Target, a PRC-barrel domain-containing protein from Ilumatobacter: MSEHLPHSTSYRGHDVVDPTHRLIGTISDVVFDDHGDPQWAVVDLGLLRSSHYLPVASGYMTESGEFVVPFDKKVVKSAPKVERNHVVDATVSRELERHYELT

Starting binder, a nanobody of 116 residues: QVQLVESGGGLVQPRGSLRLSCAASGFTYRVFMMSWYRQAPGKEREMVSTITSIIPFTNYSDSVKGRFTISRDNAKNTVYLHMNSLKPEDTAVYYCNALYNNQQPWGQGTQVTVSS

Modelled complex:
């Protein structure tokens, strides 16, 4: 996990879909943990003009380049919004973990 | 160390039933997407069923729809495959996997044999 991700698992620019392949948004940035592994994706919700954090650990990338997550758009839209700096400090991380029920 | 352990396979007569279990442990965050696959000798591994825990979503391959049911016990972190009306063509090694952190960890598999 912490050693290497294949280059083919790059996230930026890929669409995020729910398990029925309905579009949620597009990944515009990735926040990495202290080991250099992707932790949070910044997802732009298209014409809604808002960006929200999404846990990378909860999804997978298909061969066609869609990132499938077990969340629908409403869940992602209600997650903490991305501020100007894309910073995920301990407070934001705990909010995200509660929101997505990660723990 | 993440682990997926399948159990419940065996030899069964046609039209019989089995329940497979997949116990998941060692994951940092909750695993929301778990699936069953199967692989018969000489064939490619194929998806059988998928379940998620936040969106109540299940999916089945056409070949098992109506005969197999996937379910989940979040308290035990375990996924089940209830197999009914079994046919010789269901004979395969059944694998559980989780889709987690852009990876697909697998269990070691459990053999299901439906006698002809």
């Amino acid at each position: 996990m912490s050693e290497h991700l294949p280059h083919s698992t790059s996230y930026r620019g890929h669409d995020v879909v729910d398990p029925t392949h309905r579009l949620i948004g597009t990944i515009s940035d990735v926040v990495f943990d202290d080991h250099g592994d992707p932790q949070w994706a910044v997802v732009d919700l298209g014409l809604l003009r808002s960006s929200h954090y999404l846990p990378v650990a909860s999804g997978y990338m298909t061969e066609s380049g869609e990132f499938v997550v077990p969340f629908d758009k409403k869940v992602v839209k209600s997650a903490p919004k991305v501020e100007r700096n894309h910073v995920v400090d301990a407070t934001v991380s705990r909010e995200l973990e509660r929101h997505y029920e990660l723990t | 160390q993440v682990q997926l352990v399948e159990s419940g396979g065996g030899l069964v007569q046609p039209r019989g039933s089995l329940r497979l279990s997949c116990a998941a442990s060692g994951f940092t965050y909750r695993v929301f997407m778990m699936s069953w696959y199967r692989q018969a000798p000489g064939k490619e591994r194929e998806m059988v069923s998928t379940i998620t825990s936040i969106i109540p979503f299940t999916n089945y391959s056409d070949s098992v729809k109506g005969r197999f049911t996937i379910s989940r016990d979040n308290a035990k972190n375990t996924v089940y495959l209830h197999m009914n009306s079994l046919k010789p063509e269901d004979t395969a090694v059944y694998y559980c996997n989780a889709l987690y952190n852009n990876q697909q960890p697998w269990g070691q598999g459990t053999q299901v044999t439906v006698s002809s």

The site combines a stretch of the target from Val56 to Tyr60, a largely nonpolar patch around Pro19, Pro70 and Phe71, and a flank bearing the acidic Asp72 and Glu101. The nanobody meets it with all three binding loops, CDR1 to CDR3. Residues are numbered sequentially along each chain, without an antibody numbering scheme. Every structure and outcome here is a prediction, not an experimental result.

The starting binder is the current lead, and the first round puts isoleucine in place of its Phe57. Predicted binding is worse. In CDR2, the phenyl ring rests against the target's Pro19 and Thr20. Aromatic faces pair well with proline, and isoleucine may fit less well in this setting, though the variant has no reliable pose to show it.

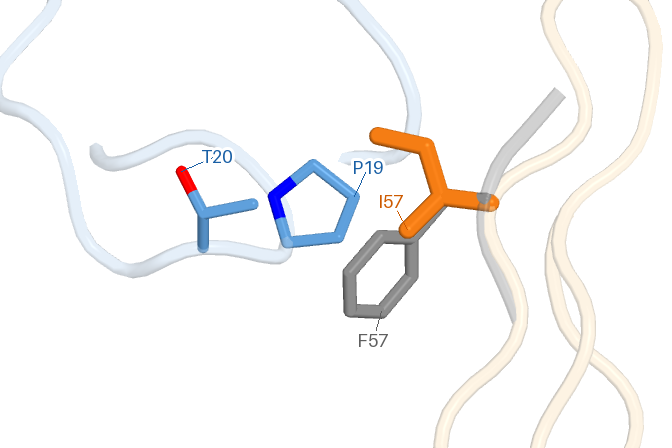
Isoleucine in place of Phe57, overlaid on the lead's pose, with the old side chain gray, the new one orange and the target's Pro19 and Thr20 blue. Here and below, any dashes link polar atoms that lie close in one sampled model; a bond that most other predictions lack is treated as absent in the text.

Should the binder carry valine in place of Asn101, its affinity is expected to fall sharply. This CDR3 residue touches the target's Ala57 and shares a main-chain hydrogen bond with it. Valine has the same backbone atoms, but its branched side chain may disfavor the loop shape that brings them into register.

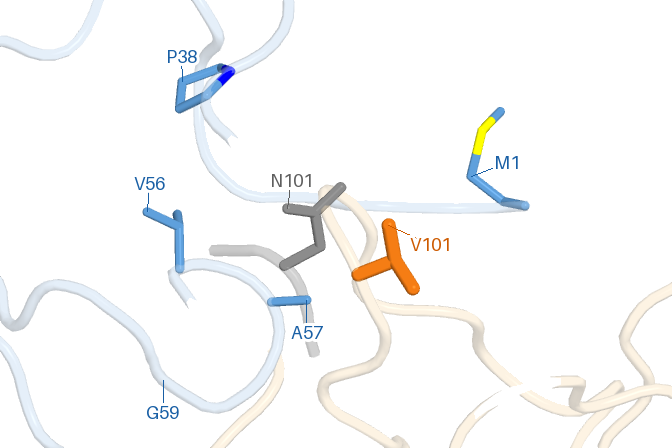
Valine in place of Asn101, near the target's Val56, Ala57 and Gly59.

With serine in place of Tyr29 and phenylalanine in place of Tyr100, the nanobody is modelled as a much weaker binder. Tyr29, in CDR1, hydrogen-bonds to the target's Glu97 and lies against Leu102 and Thr103, an area serine is too small to cover. The binder's Tyr100, beside target Ala57, loses only a hydroxyl. The two effects cannot be separated.

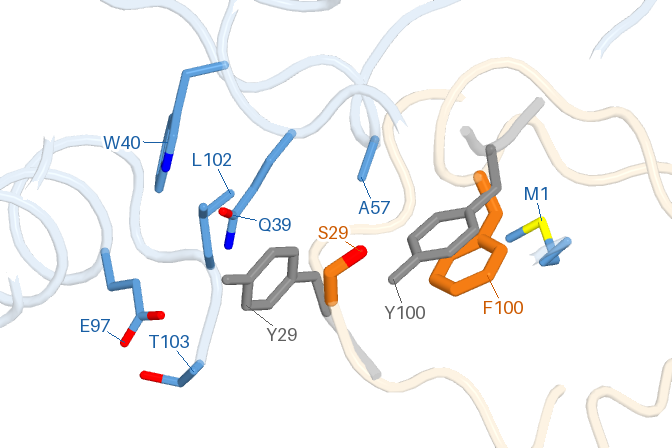
Serine at 29 and phenylalanine at 100, overlaid on the lead's pose, with target Ala57, Glu97, Leu102 and Thr103.

The next round assesses isoleucine in place of Tyr100 with serine in place of Asn102, and computed binding is weaker than the lead's. Asn102 hydrogen-bonds to the target's Tyr11 and to the backbone of Gly59 and Met61. A shorter serine may not span that network, while isoleucine removes the ring beside target Ala57.

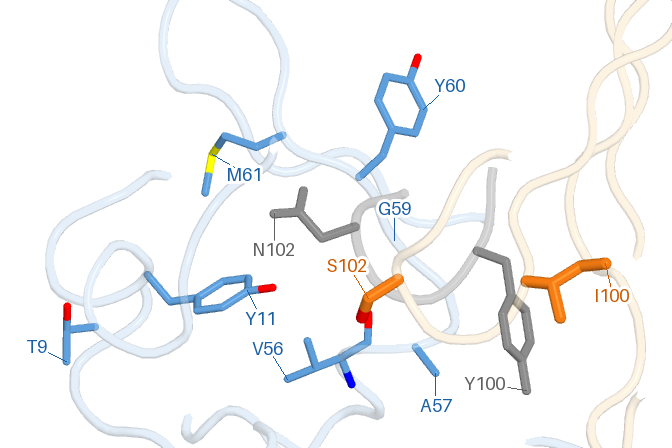
Isoleucine at 100 and serine at 102, with target Tyr11, Ala57, Gly59 and Met61.

A sequence containing isoleucine in place of Phe57 and arginine in place of Gln103 is predicted to bind far more loosely. The drop exceeds that for Ile57 alone, suggesting that arginine adds a cost. Gln103 has no lasting hold on the target, so the contacts do not explain why.

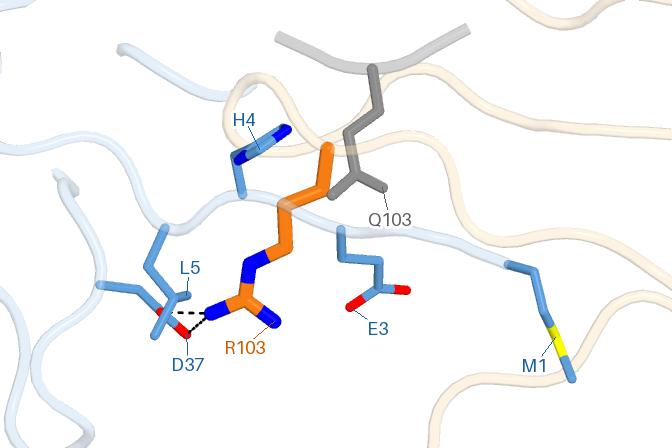
Arginine in place of Gln103, near the target's Glu3, His4 and Asp37.

Tyrosine in place of Ile55, together with proline in place of Tyr100, makes the binder stick much less tightly in the model. Ile55 nestles against the target's Pro19, Pro70, Phe71 and Asp72, where a rigid ring might be hard to accommodate. Proline could also distort CDR3 just before its backbone pairs with the target.

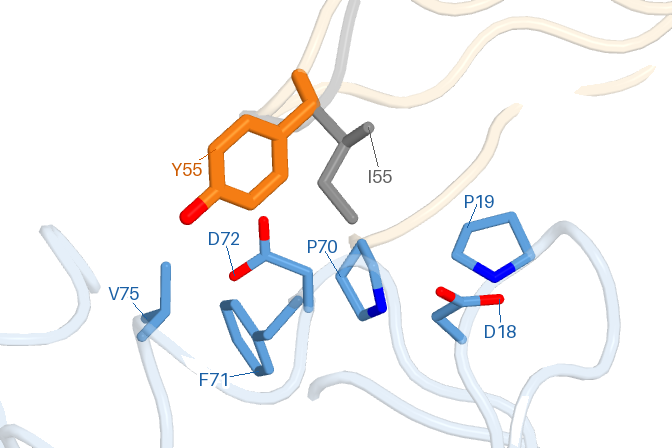
Tyrosine in place of Ile55, overlaid on the lead's pose, with target Pro19, Pro70, Phe71 and Asp72.

The variant with asparagine in place of Tyr29 and leucine in place of Phe32 is judged far worse in predicted binding. CDR1 gives up two rings at once: Tyr29 by the target's Glu97 and Leu102, and Phe32 among Ser58, Pro70, Phe71 and Leu102. Lost packing at either position is a plausible cause.

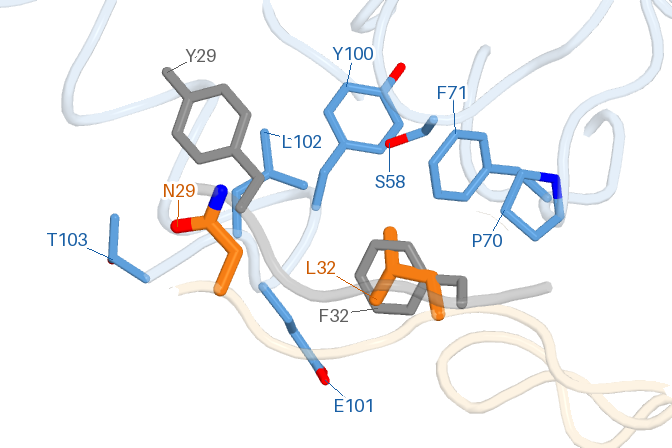
Asparagine at 29 and leucine at 32, with target Ser58, Pro70, Phe71 and Leu102.

If the binder takes arginine in place of Ile55, its computed affinity falls. A compact hydrocarbon against the target's prolines and Phe71 gives way to a long, charged chain. Target Asp72 is a possible partner for that charge, but no dependable pose emerges in this sequence.

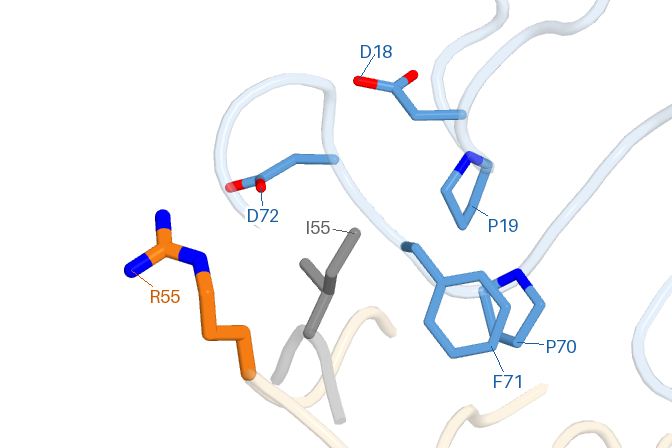
Arginine in place of Ile55, overlaid on the lead's pose, with target Pro19, Pro70, Phe71 and Asp72.

Tyrosine in place of Phe32, glycine in place of Ile55, and arginines in place of Gln103 and Gln104 together give a weaker predicted binder. Glycine removes the side chain lying against target Pro70 and Phe71, and tyrosine adds a hydroxyl by the same patch. Neither glutamine has a steady contact to lose. No single mutation can be blamed.

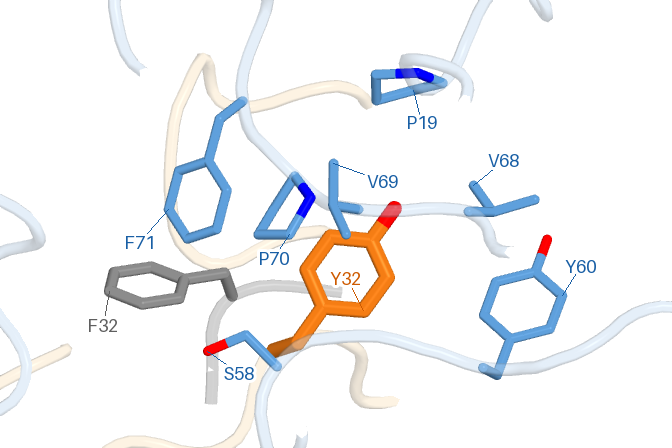
Tyrosine in place of Phe32, with target Ser58, Val69, Pro70 and Phe71.

For leucine in place of Phe57 with methionine in place of Tyr100, modelled binding is much weaker than the lead's. Both mutations keep hydrophobic character but remove a flat ring, one from the target's Pro19 and Thr20, the other from Ala57. Shape may matter here as much as hydrophobicity.

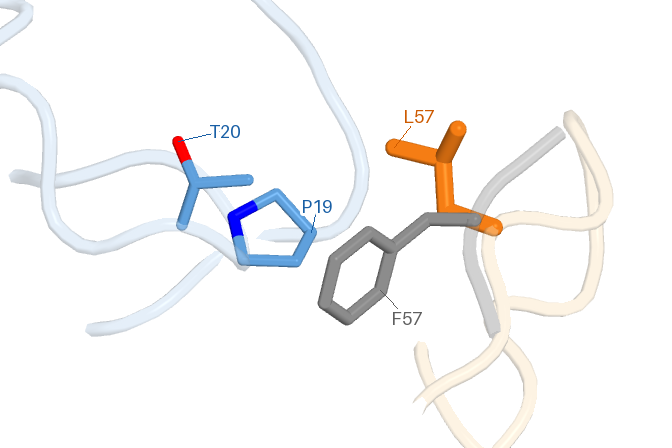
Leucine in place of Phe57, overlaid on the lead's pose, with target Pro19 and Thr20.

The sequence with lysine in place of Arg30 and arginine in place of Gln103 is expected to bind more loosely. Arg30 forms a salt bridge with the target's Glu101 and a main-chain hydrogen bond with Leu102. Lysine keeps the charge but has less reach and lacks the forked tip that suits a carboxylate. Arg103 may contribute too.

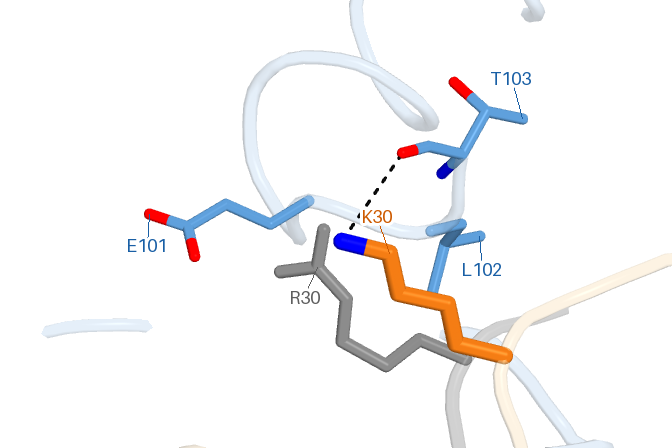
Lysine in place of Arg30, with target Glu101, Leu102 and Thr103.

Lysine in place of Thr52, paired with phenylalanine in place of Tyr100, greatly loosens the predicted grip. The small Thr52 of CDR2 sits against target Pro19 and Pro70, which offer no partner for a charge. Crowding or burial of the lysine is plausible, though the hydroxyl lost from the binder's position 100 may also matter.

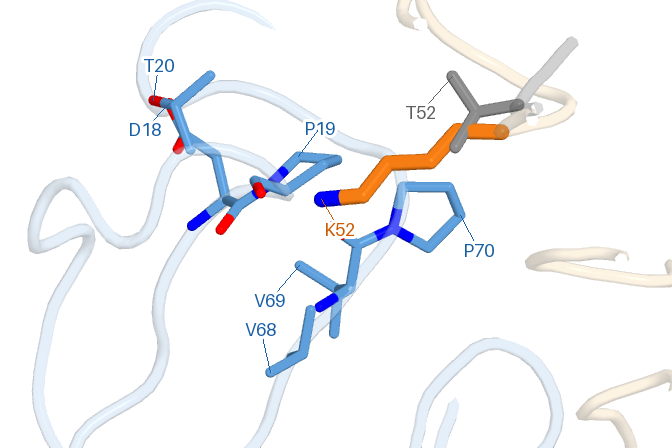
Lysine in place of Thr52, overlaid on the lead's pose, with target Pro19, Val69 and Pro70.

With glutamine in place of Phe32 and arginine in place of Gln104, computed binding is judged better. Gln32 still lies against the target's Pro70 and Phe71, and it adds hydrogen bonds to the backbone of target Tyr100 and Glu101, which a phenyl ring cannot make. Arg104 reaches target Tyr60, where glutamine had no steady contact.

The interface also shifts. The binder's Ile54 gains target Val75 and Glu101, and its Leu99 gains Ser58, while its Tyr29 lets go of Glu97 and Thr103, and its Thr52 of Pro19. The credit belongs to the pair of mutations, and both pass into the current lead.

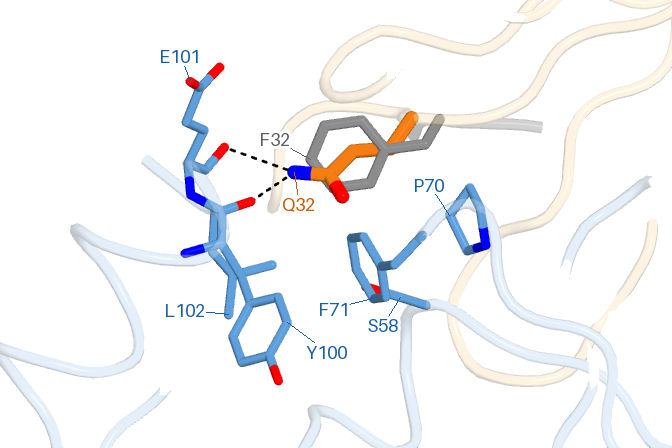
Glutamine in place of Phe32, with target Pro70, Phe71, Tyr100 and Glu101.

Should this lead carry arginine in place of Ile55, its affinity is predicted to rise sharply. Arg55 leaves the target's Pro19, Pro70 and Phe71, forms a salt bridge with Asp72, and lies along Lys74 and Val75, despite the lysine's like charge. In CDR3, Asn102 trades its bond to target Tyr11 for bonds to the backbone of Val56 and Gly59.

The same mutation lowered predicted binding in the starting sequence, so its value evidently depends on Gln32, Arg104 or both, perhaps because they reposition the binder. Arg55 joins the current lead.

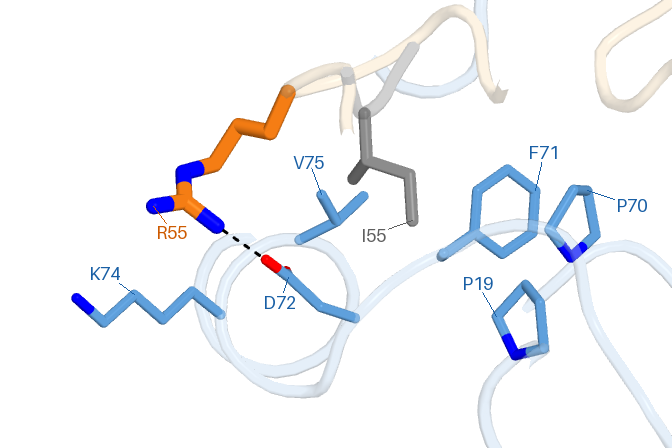
Arginine in place of Ile55, with target Asp72, Lys74 and Val75.

Glutamate in place of Gln32 and tryptophan in place of Arg55 yield a far weaker binder in the model. Gln32 now hydrogen-bonds to the target's Ser58 and the backbone of its Tyr100. Glutamate is similar in shape but cannot donate such bonds, and it brings a charge beside target Phe71. Tryptophan, meanwhile, forfeits the salt bridge to Asp72.

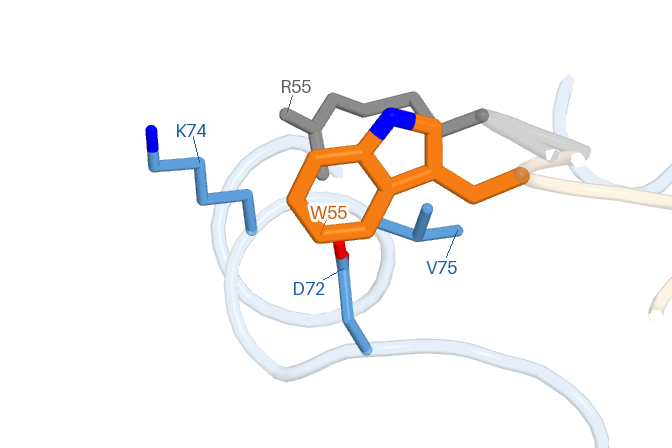
Tryptophan in place of Arg55, overlaid on the lead's pose, with target Asp72, Lys74 and Val75.

When valine in place of Tyr29 and phenylalanine in place of Thr52 are assessed, predicted binding falls well below the lead's. Valine may be too short to reach target Leu102, the tyrosine's remaining partner. Phenylalanine, like lysine earlier, may be too large for the space beside target Pro70.

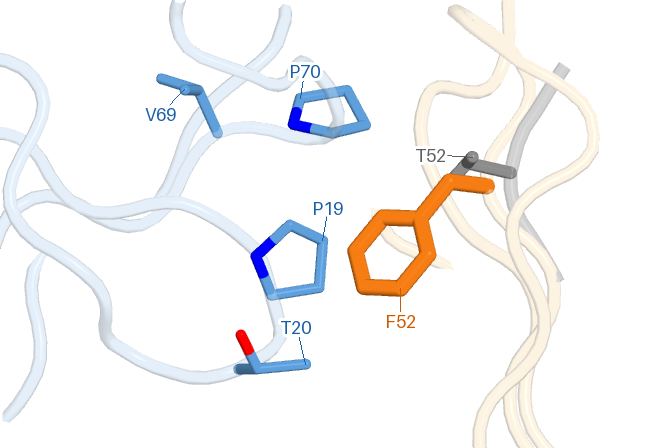
Phenylalanine in place of Thr52, overlaid on the lead's pose, with target Pro19, Val69 and Pro70.

The sequence containing glutamine in place of Leu99 is computed to bind more loosely. This CDR3 leucine rests on the target's Ser58, Gly59 and Tyr60. Glutamine keeps the Tyr60 contact and hydrogen-bonds to the backbone of Ser58 and Val68. In this sequence, those bonds apparently fail to repay the lost packing and the cost of stripping water from an amide.

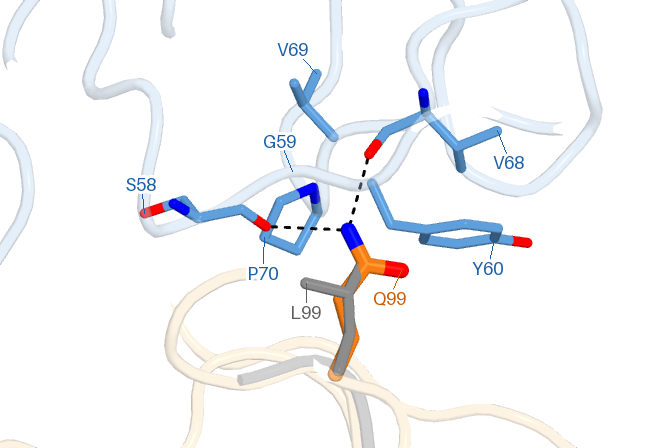
Glutamine in place of Leu99, with target Ser58, Gly59, Tyr60 and Val68.

Leucine in place of Tyr29 with aspartate in place of Asn101 makes the modelled binder stick far less tightly. Leucine removes the ring from target Leu102, and aspartate puts a charge at the main-chain pairing with target Ala57. Either could be responsible, as the variant has no trustworthy pose.

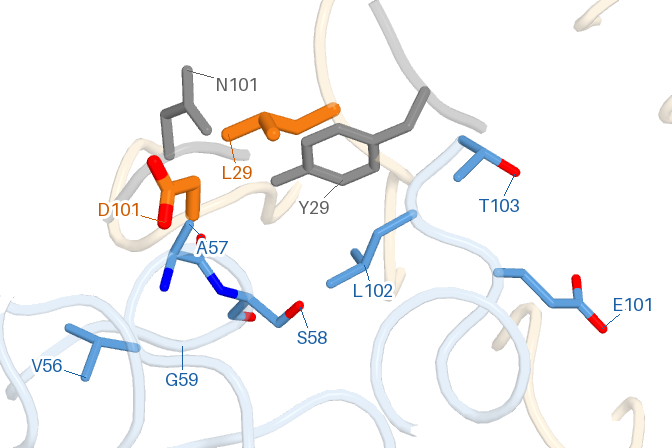
Leucine at 29 and aspartate at 101, overlaid on the lead's pose, with target Ala57 and Leu102.

A variant with lysine in place of Arg30, isoleucine in place of Phe57, and glutamines in place of Leu99 and Asn102 is judged better in predicted binding. Lys30 gives up the salt bridge to target Glu101 and finds no steady partner. Ile57 keeps the target's Pro19 and exchanges Thr20 for Asp18 and Asp72. Gln99 again bonds to the backbone of Ser58 and Val68.

Gln102 drops the asparagine's bonds to the backbone of target Val56 and Gly59, but it reaches Tyr11 and keeps a main-chain bond to Ala57. Because Ile57 and Gln99 each lowered predicted binding when tried alone in earlier leads, the gain seems to depend on context and cannot be assigned to one mutation. All four are kept.

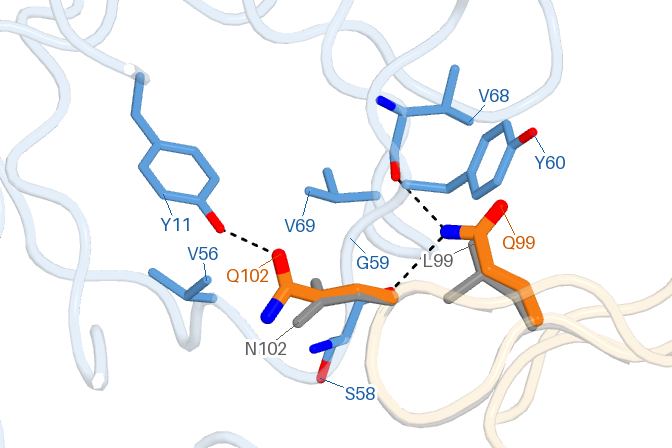
Glutamines at 99 and 102, with target Tyr11, Val56, Ser58, Tyr60 and Val68.

This design is the best overall, with a confidently modelled interface and far stronger predicted binding than the start: QVQLVESGGGLVQPRGSLRLSCAASGFTYKVQMMSWYRQAPGKEREMVSTITSIRPITNYSDSVKGRFTISRDNAKNTVYLHMNSLKPEDTAVYYCNAQYNQQRPWGQGTQVTVSS

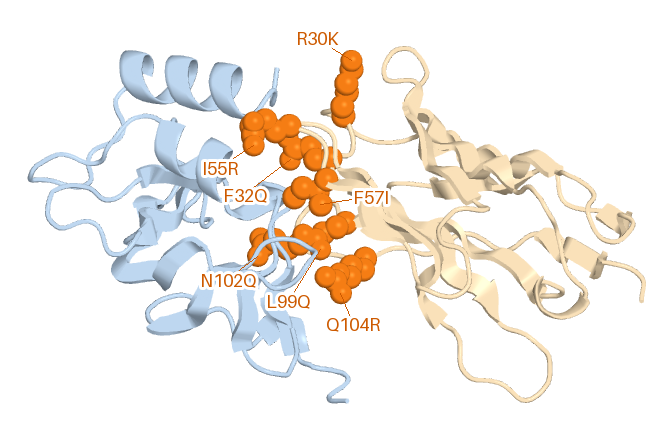
The final complex, with the target pale blue, the binder pale orange and the side chains that differ from the start as orange spheres.

The predictions favor a binder that combines packing with well-placed polar groups. Glutamine at binder position 32 lies against target Pro70 and Phe71 while bonding to Ser58 and the nearby backbone. With Gln32 and with Arg104 resting on target Tyr60, arginine at 55 is the most clearly supported single gain, pairing with target Asp72. Around them, the binder keeps an aromatic Tyr29 on Leu102, a small Thr52 on Pro70, and the nonpolar Ile54 and Ile57 on Phe71 and Pro19.

Along the target's Val56 to Tyr60 stretch, the predictions favor preserving the main-chain pairing with Ala57, with asparagine at binder position 101 and neutral amides at 99 and 102 as part of the final combination. They argue against valine at 101. More tentatively, since these mutations came only in combinations, they disfavor bulk at 52, acidic residues at 32 or 101, arginine at 103, and replacing the binder's Tyr29 or Tyr100. A mutation's predicted effect should not be assumed to transfer between leads, as Arg55 shows.